# Ranking nanobody variants against an MmcQ-like protein

The surface this nanobody covered on its target, an MmcQ-like protein from Bacteroidota, was mostly helical, with leucines and aromatic residues lying among charged side chains. All structures and outcomes here were computed rather than measured, with effects on binding predicted by scoring modelled interfaces.

Target sequence: MDIESLREYCLSFPQTSECFPFDETTLVFKVAGKMFLYTDISNSTETWANVKCDPELAIELREKYPTVLPGYHANKKYWNTIQYSRVKDSLFKEWIRHSYLEVIKKLPRIQQEKILHQFEEMDNKK

Starting nanobody: QVQLQESGGGLVQPGGSLRLSCAASGFRFRVYTMNWVRQAPGEGREWVSSINTDGGDTYYADSVKGRFTIARDNVKNTLYLLMDSLKSDDTAVYYCARSQIFGIPDPAGFDSWGQGTQVTVSS

Predicted complex (target, then binder):
């Protein structure tokens, strides 16, 4: 998966946006104003992205996949670093989806339900 | 309340086929990874198969690969396991289970389980 495909996939989810809140090279994707993925766009040969993960599942993924590392410049309890050029695209997309869902479950319940409803409507149209 | 209800088990001869179903309710089925797990008498739980949220990607244990097919219907909130070329070693209680992430075939990480349906392969 390349950076353009990553960008397109992240923005395909409801209520997502992209920004550069830290510098000109750290691309951040947010849902409802909360980060769910960020990556460095300055290096096209070492492709990595930070994604949020359930803490117990984060440890299990690191044990199973050599391409999954403790979050780089991130809270290592909740974030993994994925070397996503070395991961099957469908698998990385599922880990992005997991990150997105982990973020929205921390939102107020009414907002969660609205986002999840929009998400399910998009899946039905595929 | 999360509910998973398996059905379609039974007695079948070796070489036969069965289709298991798992009806899901009380949660947003389409945003979860779904799994089949089996437990033979006196054995631990063995992961059988997993399917991602939209059904586009599937994993199988080596023991069932090529014989079993996992599928899901996100409109009917139902998970399926089509079992072909059944062997006596496939005799077990089959459980439907959900998980939050795709790619970890470890039953210890599955967060909700059905009651199970018995599959018995005997001549």
């Amino acid at each position: 998966m390349d950076i353009e495909s990553l960008r397109e996939y992240c923005l395909s989810f409801p209520q997502t946006s992209e920004c550069f809140p830290f510098d000109e090279t750290t691309l951040v994707f947010k849902v409802a104003g909360k980060m769910f993925l960020y990556t460095d766009i300055s290096n096209s040969t070492e492709t990595w992205a930070n994604v949020k993960c359930d803490p117990e599942l984060a440890i299990e993924l690191r044990e199973k996949y050599p391409t999954v590392l403790p979050g780089y410049h991130a809270n290592k309890k909740y974030w993994n670093t994925i070397q996503y050029s070395r991961v099957k695209d469908s698998l990385f997309k599922e880990w992005i989806r997991h990150s997105y869902l982990e973020v929205i479950k921390k939102l107020p319940r009414i907002q969660q339900e609205k986002i999840l409803h929009q998400f399910e409507e998009m899946d039905n149209k595929k | 309340q999360v509910q998973l209800q398996e059905s379609g088990g039974g007695l079948v001869q070796p070489g036969g086929s069965l289709r298991l179903s798992c009806a899901a309710s009380g949660f947003r089925f389409r945003v979860y990874t779904m799994n089949w797990v089996r437990q033979a008498p006196g054995e631990g739980r063995e992961w059988v198969s997993s399917i991602n949220t939209d059904g586009g990607d599937t994993y199988y244990a080596d023991s069932v690969k090529g014989r079993f097919t996992i599928a899901r219907d996100n409109v009917k909130n139902t998970l399926y396991l089509l079992m072909d070329s059944l062997k006596s070693d496939d005799t077990a209680v089959y459980y439907c289970a959900r998980s939050q992430i795709f790619g970890i075939p470890d039953p210890a990480g599955f967060d909700s389980w059905g009651q199970g349906t018995q599959v018995t392969v005997s001549s």

Numbering runs sequentially along each chain and follows no antibody scheme. In the starting model, the binder's CDR3 lay across a patch formed by target L57, L61, L91, W95 and H98. CDR2 met the polar target residues K88, S90, E94 and R97, while CDR1 reached the helix carrying target E113, L116, F119 and E120. Each trial introduced mutations into the incumbent, meaning the best design up to that point, and was compared with it.

## Trial 1: R30→N

Binder R30, in CDR1, rested against target E120 and hydrogen-bonded to N124. With asparagine in its place, the design ranked about the same, and the starting nanobody remained the incumbent.

The shorter side chain still touched target E120 and now made its hydrogen bond to D123. Despite these acidic neighbours, a positive charge here appeared dispensable, perhaps because one polar contact could stand in for another.

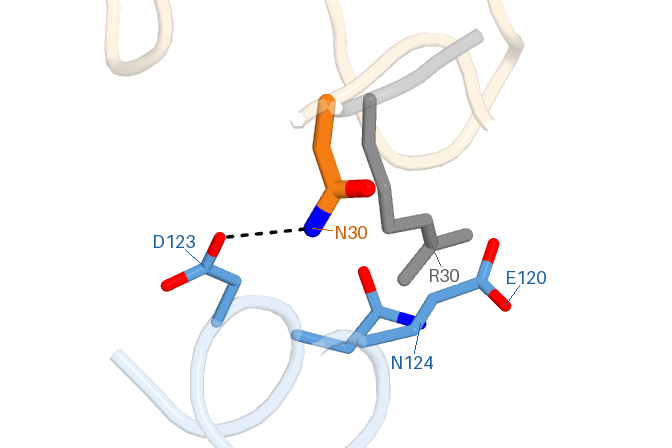
The R30→N site, with the old side chain in gray, the new one in orange and target E120, D123 and N124 in blue. Here and below, any dashes link polar atoms that lie close in one sampled model; the text follows the consensus of the predictions, so the two can differ.

## Trial 2: R30→Y + G56→D

The same arginine, with its contacts to target E120 and N124, was replaced along with binder G56, a CDR2 residue that had no consistent partner on the target. The pair came out ahead in the prediction, and both mutations were carried forward.

Y30 lay against target F119 and E120, hydrogen-bonded to the backbone of L116, and used its own backbone to bond with R97. Binder D56 made no lasting contact, and binder R28 lost its packing against target E120. A broad ring with a polar tip could plausibly suit this mixed surface, but neither mutation was tested alone, so the credit belonged to the pair.

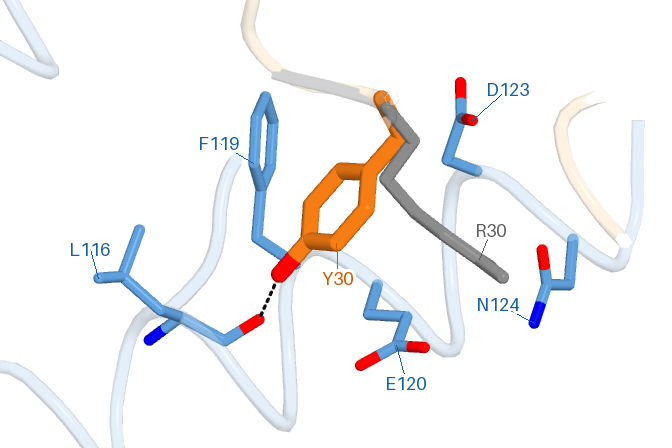
The R30→Y mutation beside target L116, F119, E120, D123 and N124.

## Trial 3: F102→I

In CDR3, binder F102 sat against target L91 and E94 while its backbone hydrogen-bonded to W95. The isoleucine variant was far inferior by the score and was dropped.

It could not be placed on the target with confidence, leaving no new contacts to interpret. Isoleucine is hydrophobic too, but it lacks a flat ring and branches right beside the backbone. Either difference might have disturbed the seating of the loop.

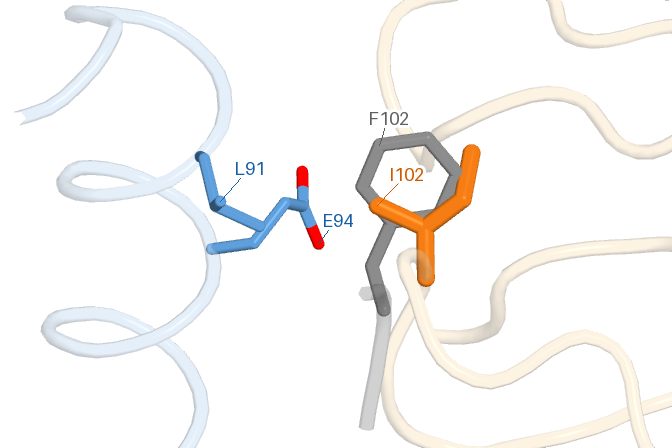
The F102→I mutation with target L91 and E94.

## Trial 4: F102→V

This time valine replaced the phenylalanine that leaned on target L91 and E94. The design ranked far worse, and the incumbent kept F102.

Again no reliable bound arrangement emerged. Valine shares isoleucine's β-branching and is smaller still, so the two results together suggested that hydrophobicity alone was insufficient here and that size or shape also mattered.

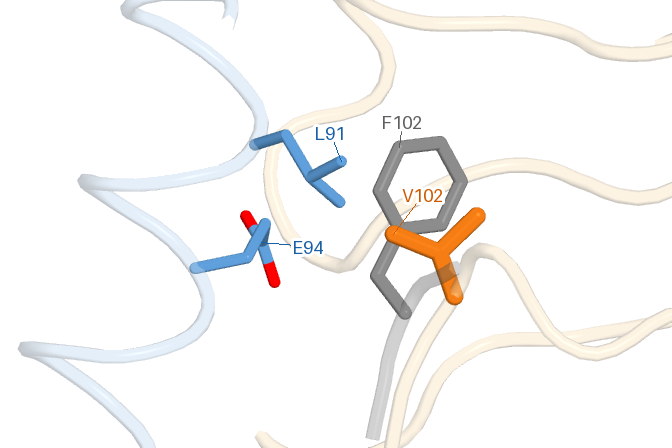
The F102→V mutation next to target L91 and E94.

## Trial 5: G109→H

Binder G109, further along CDR3, had no persistent contact with the target. Histidine at this position was superior by the score and joined R30→Y + G56→D in the incumbent.

H109 reached target L57 and E60, both of which binder I104 also touched. The likely benefit was an extension of that patch, with a polar ring that could sit comfortably by both a leucine and a glutamate. Replacing glycine may also have made the loop less flexible.

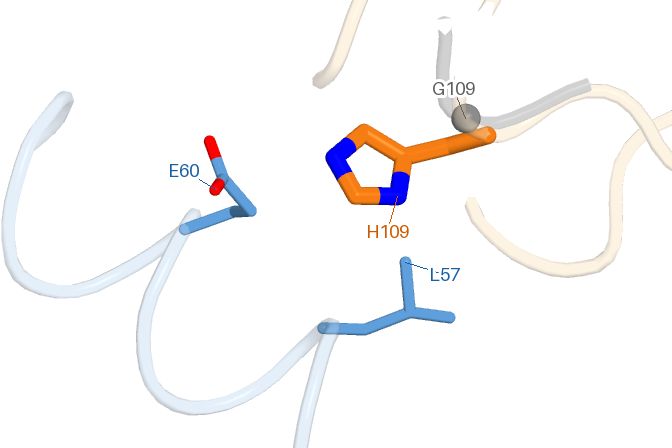
The G109→H mutation alongside target L57 and E60.

## Trial 6: I101→F

Binder I101, in CDR3, nestled among target L57, L61, W95 and H98. Exchanging it for phenylalanine put the design far behind in the prediction, so isoleucine stayed.

F101 touched the same target residues, and binder R28 even gained a salt bridge to target E120, so the contacts did not explain the loss. One possibility was that the larger, rigid ring fitted poorly into a space suited to isoleucine. Keeping the same neighbours does not guarantee equally good packing.

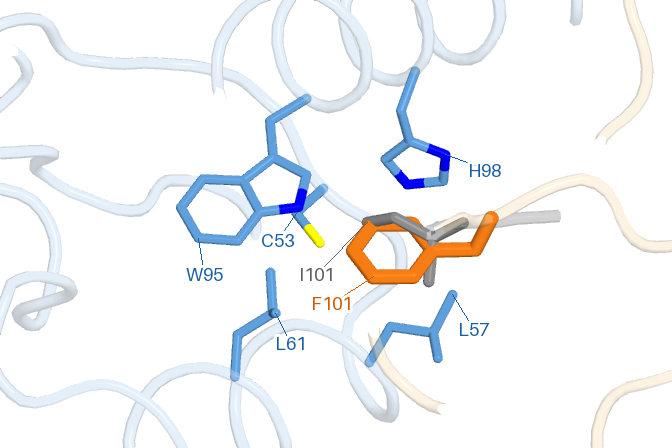
The I101→F mutation among target C53, L57, L61, W95 and H98.

## Trial 7: I104→H

Another CDR3 isoleucine, binder I104, lay along target L57, E60 and L61. The histidine variant ranked far worse and was not kept.

Its position on the target was too uncertain to describe. A reasonable inference was that a polar ring made a poor cover for the target's leucines. Histidine had helped at binder position 109, beside some of the same residues, but there it had no hydrophobic side chain to displace.

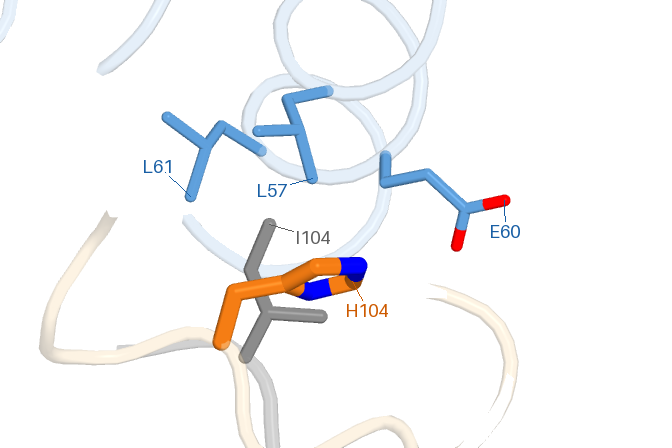
The I104→H mutation with target L57, E60 and L61.

## Trial 8: G103→Y

Binder G103, between the hydrophobic residues of CDR3, made a backbone hydrogen bond to target Y65. With tyrosine there, the design was far inferior by the score, and glycine was retained.

The prediction gave no dependable complex. Glycine fits into tight spaces and permits backbone angles that other residues resist, so a bulky replacement may have crowded the target or distorted the loop.

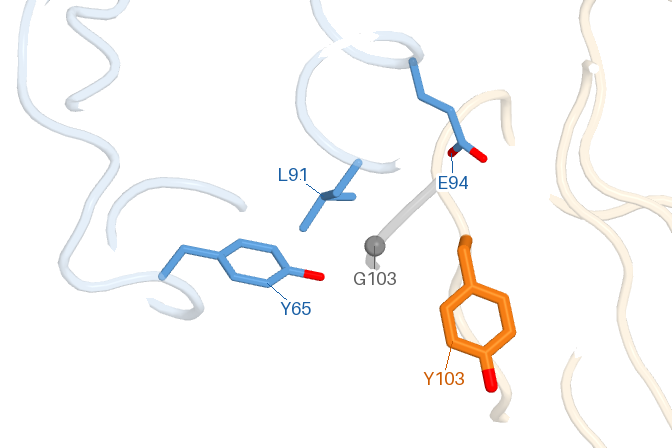
The G103→Y mutation near target Y65, L91 and E94.

## Trial 9: D57→S

In CDR2, binder D57 sat against target K88 and S90, forming a salt bridge with the lysine and a hydrogen bond with the serine. The S57 variant came out behind in the prediction and was set aside.

It preserved the hydrogen bond to target S90 but lost the salt bridge and the close packing. This pointed to a contribution from aspartate's charge and reach that a small, neutral hydroxyl could not supply.

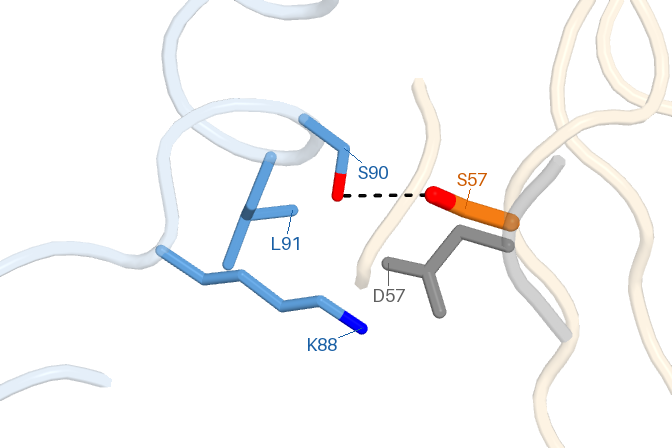
The D57→S mutation beside target K88, S90 and L91.

## Trial 10: T53→A

Binder T53, also in CDR2, touched target E94 and R97 and hydrogen-bonded to E94 through both side chain and backbone. Alanine ranked worse, leaving the incumbent unchanged.

A53 kept only the contact with target R97. Elsewhere, binder R28 gained a salt bridge to target E120, while binder D54 lost one to target K126 and binder Y59 lost a hydrogen bond to target Y65. The simplest reading was that threonine's hydroxyl helped hold CDR2 against target E94, although those other shifts may have contributed.

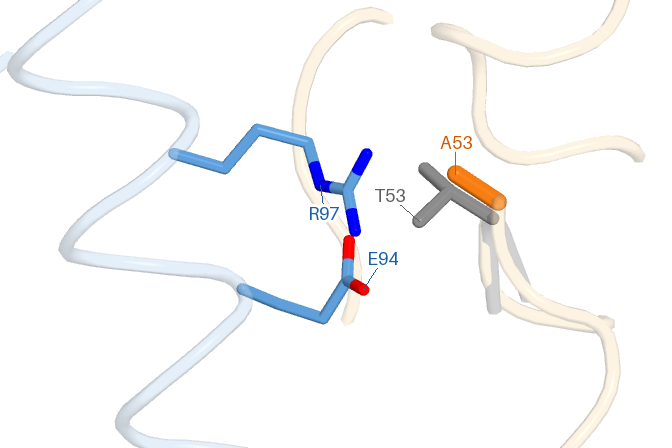
The T53→A mutation with target E94 and R97.

## Trial 11: F102→W

Tryptophan was next to replace binder F102, the ring lying on target L91 and E94. The variant came out about level in the prediction, so the incumbent kept phenylalanine.

W102 reproduced that packing and the backbone hydrogen bond to target W95. Set against the isoleucine and valine results, this suggested that the site favored an aromatic face. It had room for a larger ring but offered no evident reward for one.

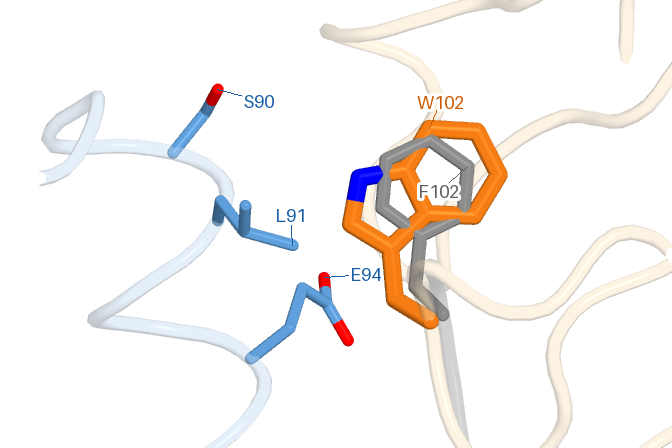
The F102→W mutation next to target S90, L91 and E94.

## Trial 12: G103→W + P105→Q

Both mutations fell in CDR3, where the backbone of binder G103 bonded to target Y65 and binder P105 rested on target K64. The double mutant ranked far worse, and neither change was kept.

No trustworthy placement was obtained. The outcome echoed G103→Y and fitted the idea that position 103 could not accommodate a large ring. Losing proline's backbone constraint might also have mattered, and this trial could not separate the two effects.

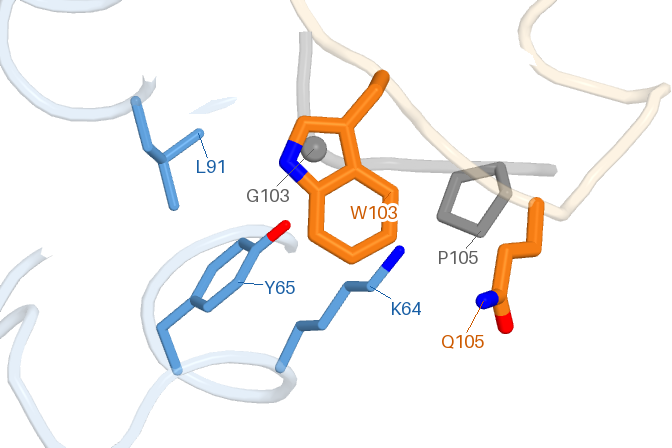
A close-up of G103→W + P105→Q with target K64, Y65 and L91.

## Trial 13: V31→L

In the incumbent, binder V31 of CDR1 touched target L101 and F119. Leucine came out ahead in the prediction and was carried forward with R30→Y + G56→D + G109→H.

L31 stayed against target L101 but no longer contacted F119. Binder R28 gained a salt bridge to target E120, while the links from binder D54 to target K126 and from binder Y59 to target Y65 disappeared. Those same distant shifts had accompanied the unfavorable T53→A, so they were unlikely to explain the gain. The longer side chain may have fitted target L101 more snugly, but the contacts did not establish a cause.

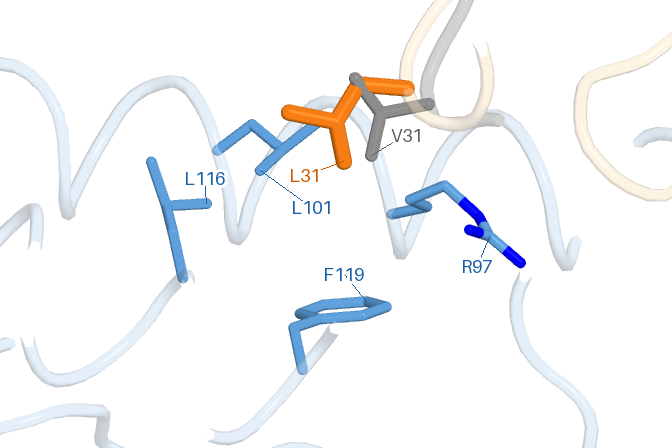
The V31→L mutation among target R97, L101, L116 and F119.

## Trial 14: I104→L

Binder I104, which covered target L57, E60 and L61, was exchanged for its isomer. The two designs were about equal by the score, and isoleucine remained.

L104 kept those contacts and added target K64, while binder D106 no longer sat close to the similarly charged target E60. Neither change brought a clear benefit. Taken with the histidine result, this implied that aliphatic character mattered more here than the exact branching.

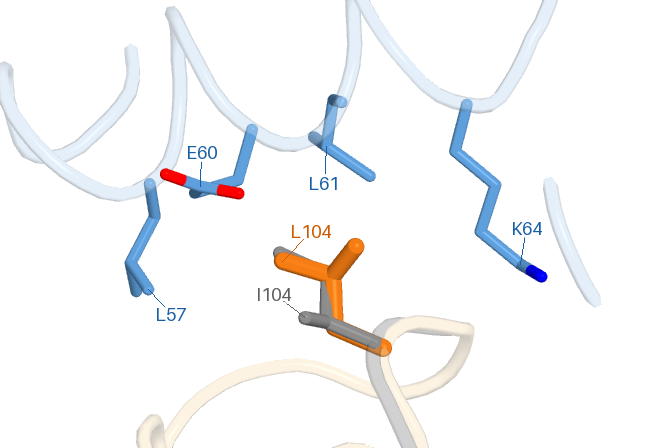
The I104→L mutation alongside target L57, E60, L61 and K64.

## Trial 15: Y30→S + P105→L

By this stage, binder Y30 touched and hydrogen-bonded to target E120, and binder P105 still lay against target K64. Replacing both gave a design that ranked about the same, so the incumbent stood.

S30 only grazed target R97, E120 and D123, and L105 made marginal contact with target K64. Meanwhile, binder R28 and L31 gained packing against target E120 and F119, respectively, and binder D54 formed a salt bridge with target K126. These gains may have offset the losses, or neither original side chain may have contributed much. The result was a further reason not to credit trial 2 to tyrosine alone.

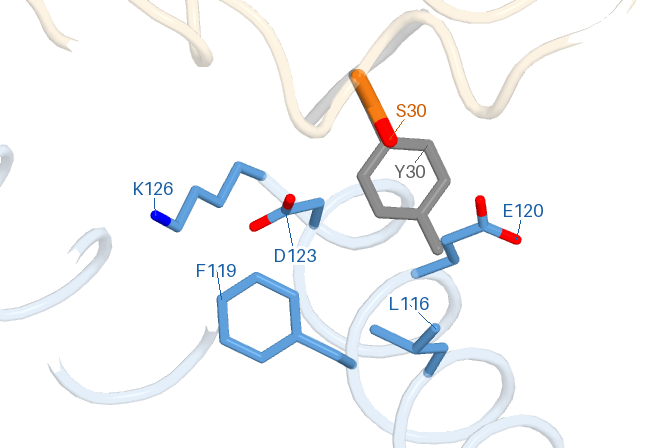
The Y30→S mutation with target L116, F119, E120, D123 and K126.

## Trial 16: D57→L + P107→L

Binder D57 had its salt bridge to target K88 and its hydrogen bond to S90, whereas binder P107, in CDR3, had no regular target contact. With leucine at both positions, the design was far inferior by the score and was discarded.

Binder L57 lay against target K88, S90 and L91 without either polar interaction, and binder Y30 picked up contact with target D123. As with D57→S, removing the carboxylate was a plausible cause. The larger penalty could have reflected the missing hydrogen bond, a change in CDR3 shape without the proline, or both.

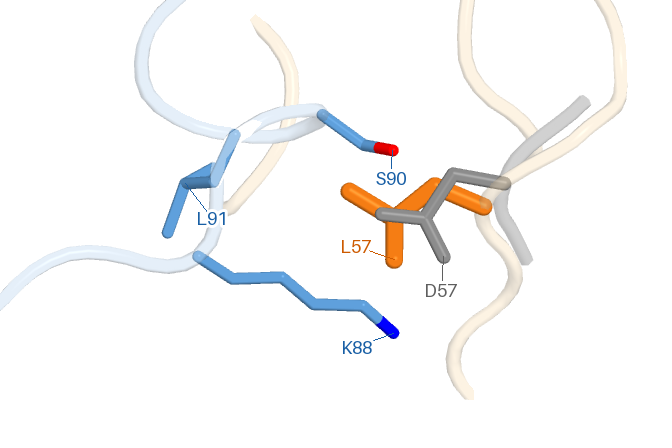
The D57→L mutation beside target K88, S90 and L91.

## The resulting design

The best design of the series carried R30→Y + V31→L + G56→D + G109→H. It ranked far better than the starting nanobody, and its interface was predicted with confidence.

Final sequence: QVQLQESGGGLVQPGGSLRLSCAASGFRFYLYTMNWVRQAPGEGREWVSSINTDGDDTYYADSVKGRFTIARDNVKNTLYLLMDSLKSDDTAVYYCARSQIFGIPDPAHFDSWGQGTQVTVSS

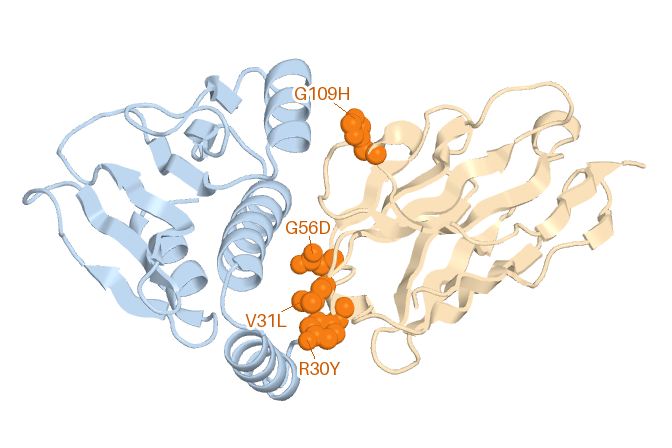
The whole final complex, with the target in pale blue, the binder in pale orange and the side chains that differ from the start as orange spheres.

## What this target wanted from a binder

The predictions favored a closely fitted hydrophobic stretch in CDR3. That meant isoleucine at binder position 101 against target L57, L61, W95 and H98, phenylalanine or tryptophan at 102, glycine at 103, and isoleucine or leucine at 104. Histidine was preferred to glycine at 109, where it added contact with target L57 and E60.

In CDR2 they favored specific polar partners, with binder T53 hydrogen-bonding to target E94 and binder D57 pairing with target K88 and S90. In CDR1, leucine at 31 was preferred to valine against target L101, while position 30 appeared tolerant. Binder Y30 and D56 were supported only as a pair, and the salt bridges from binder R28 were never tested by mutating it.

The changes to avoid, as far as predicted binding went, were phenylalanine at 101, β-branched aliphatic residues at 102, bulky rings at 103, histidine at 104, and loss of the hydroxyl at 53 or the negative charge at 57.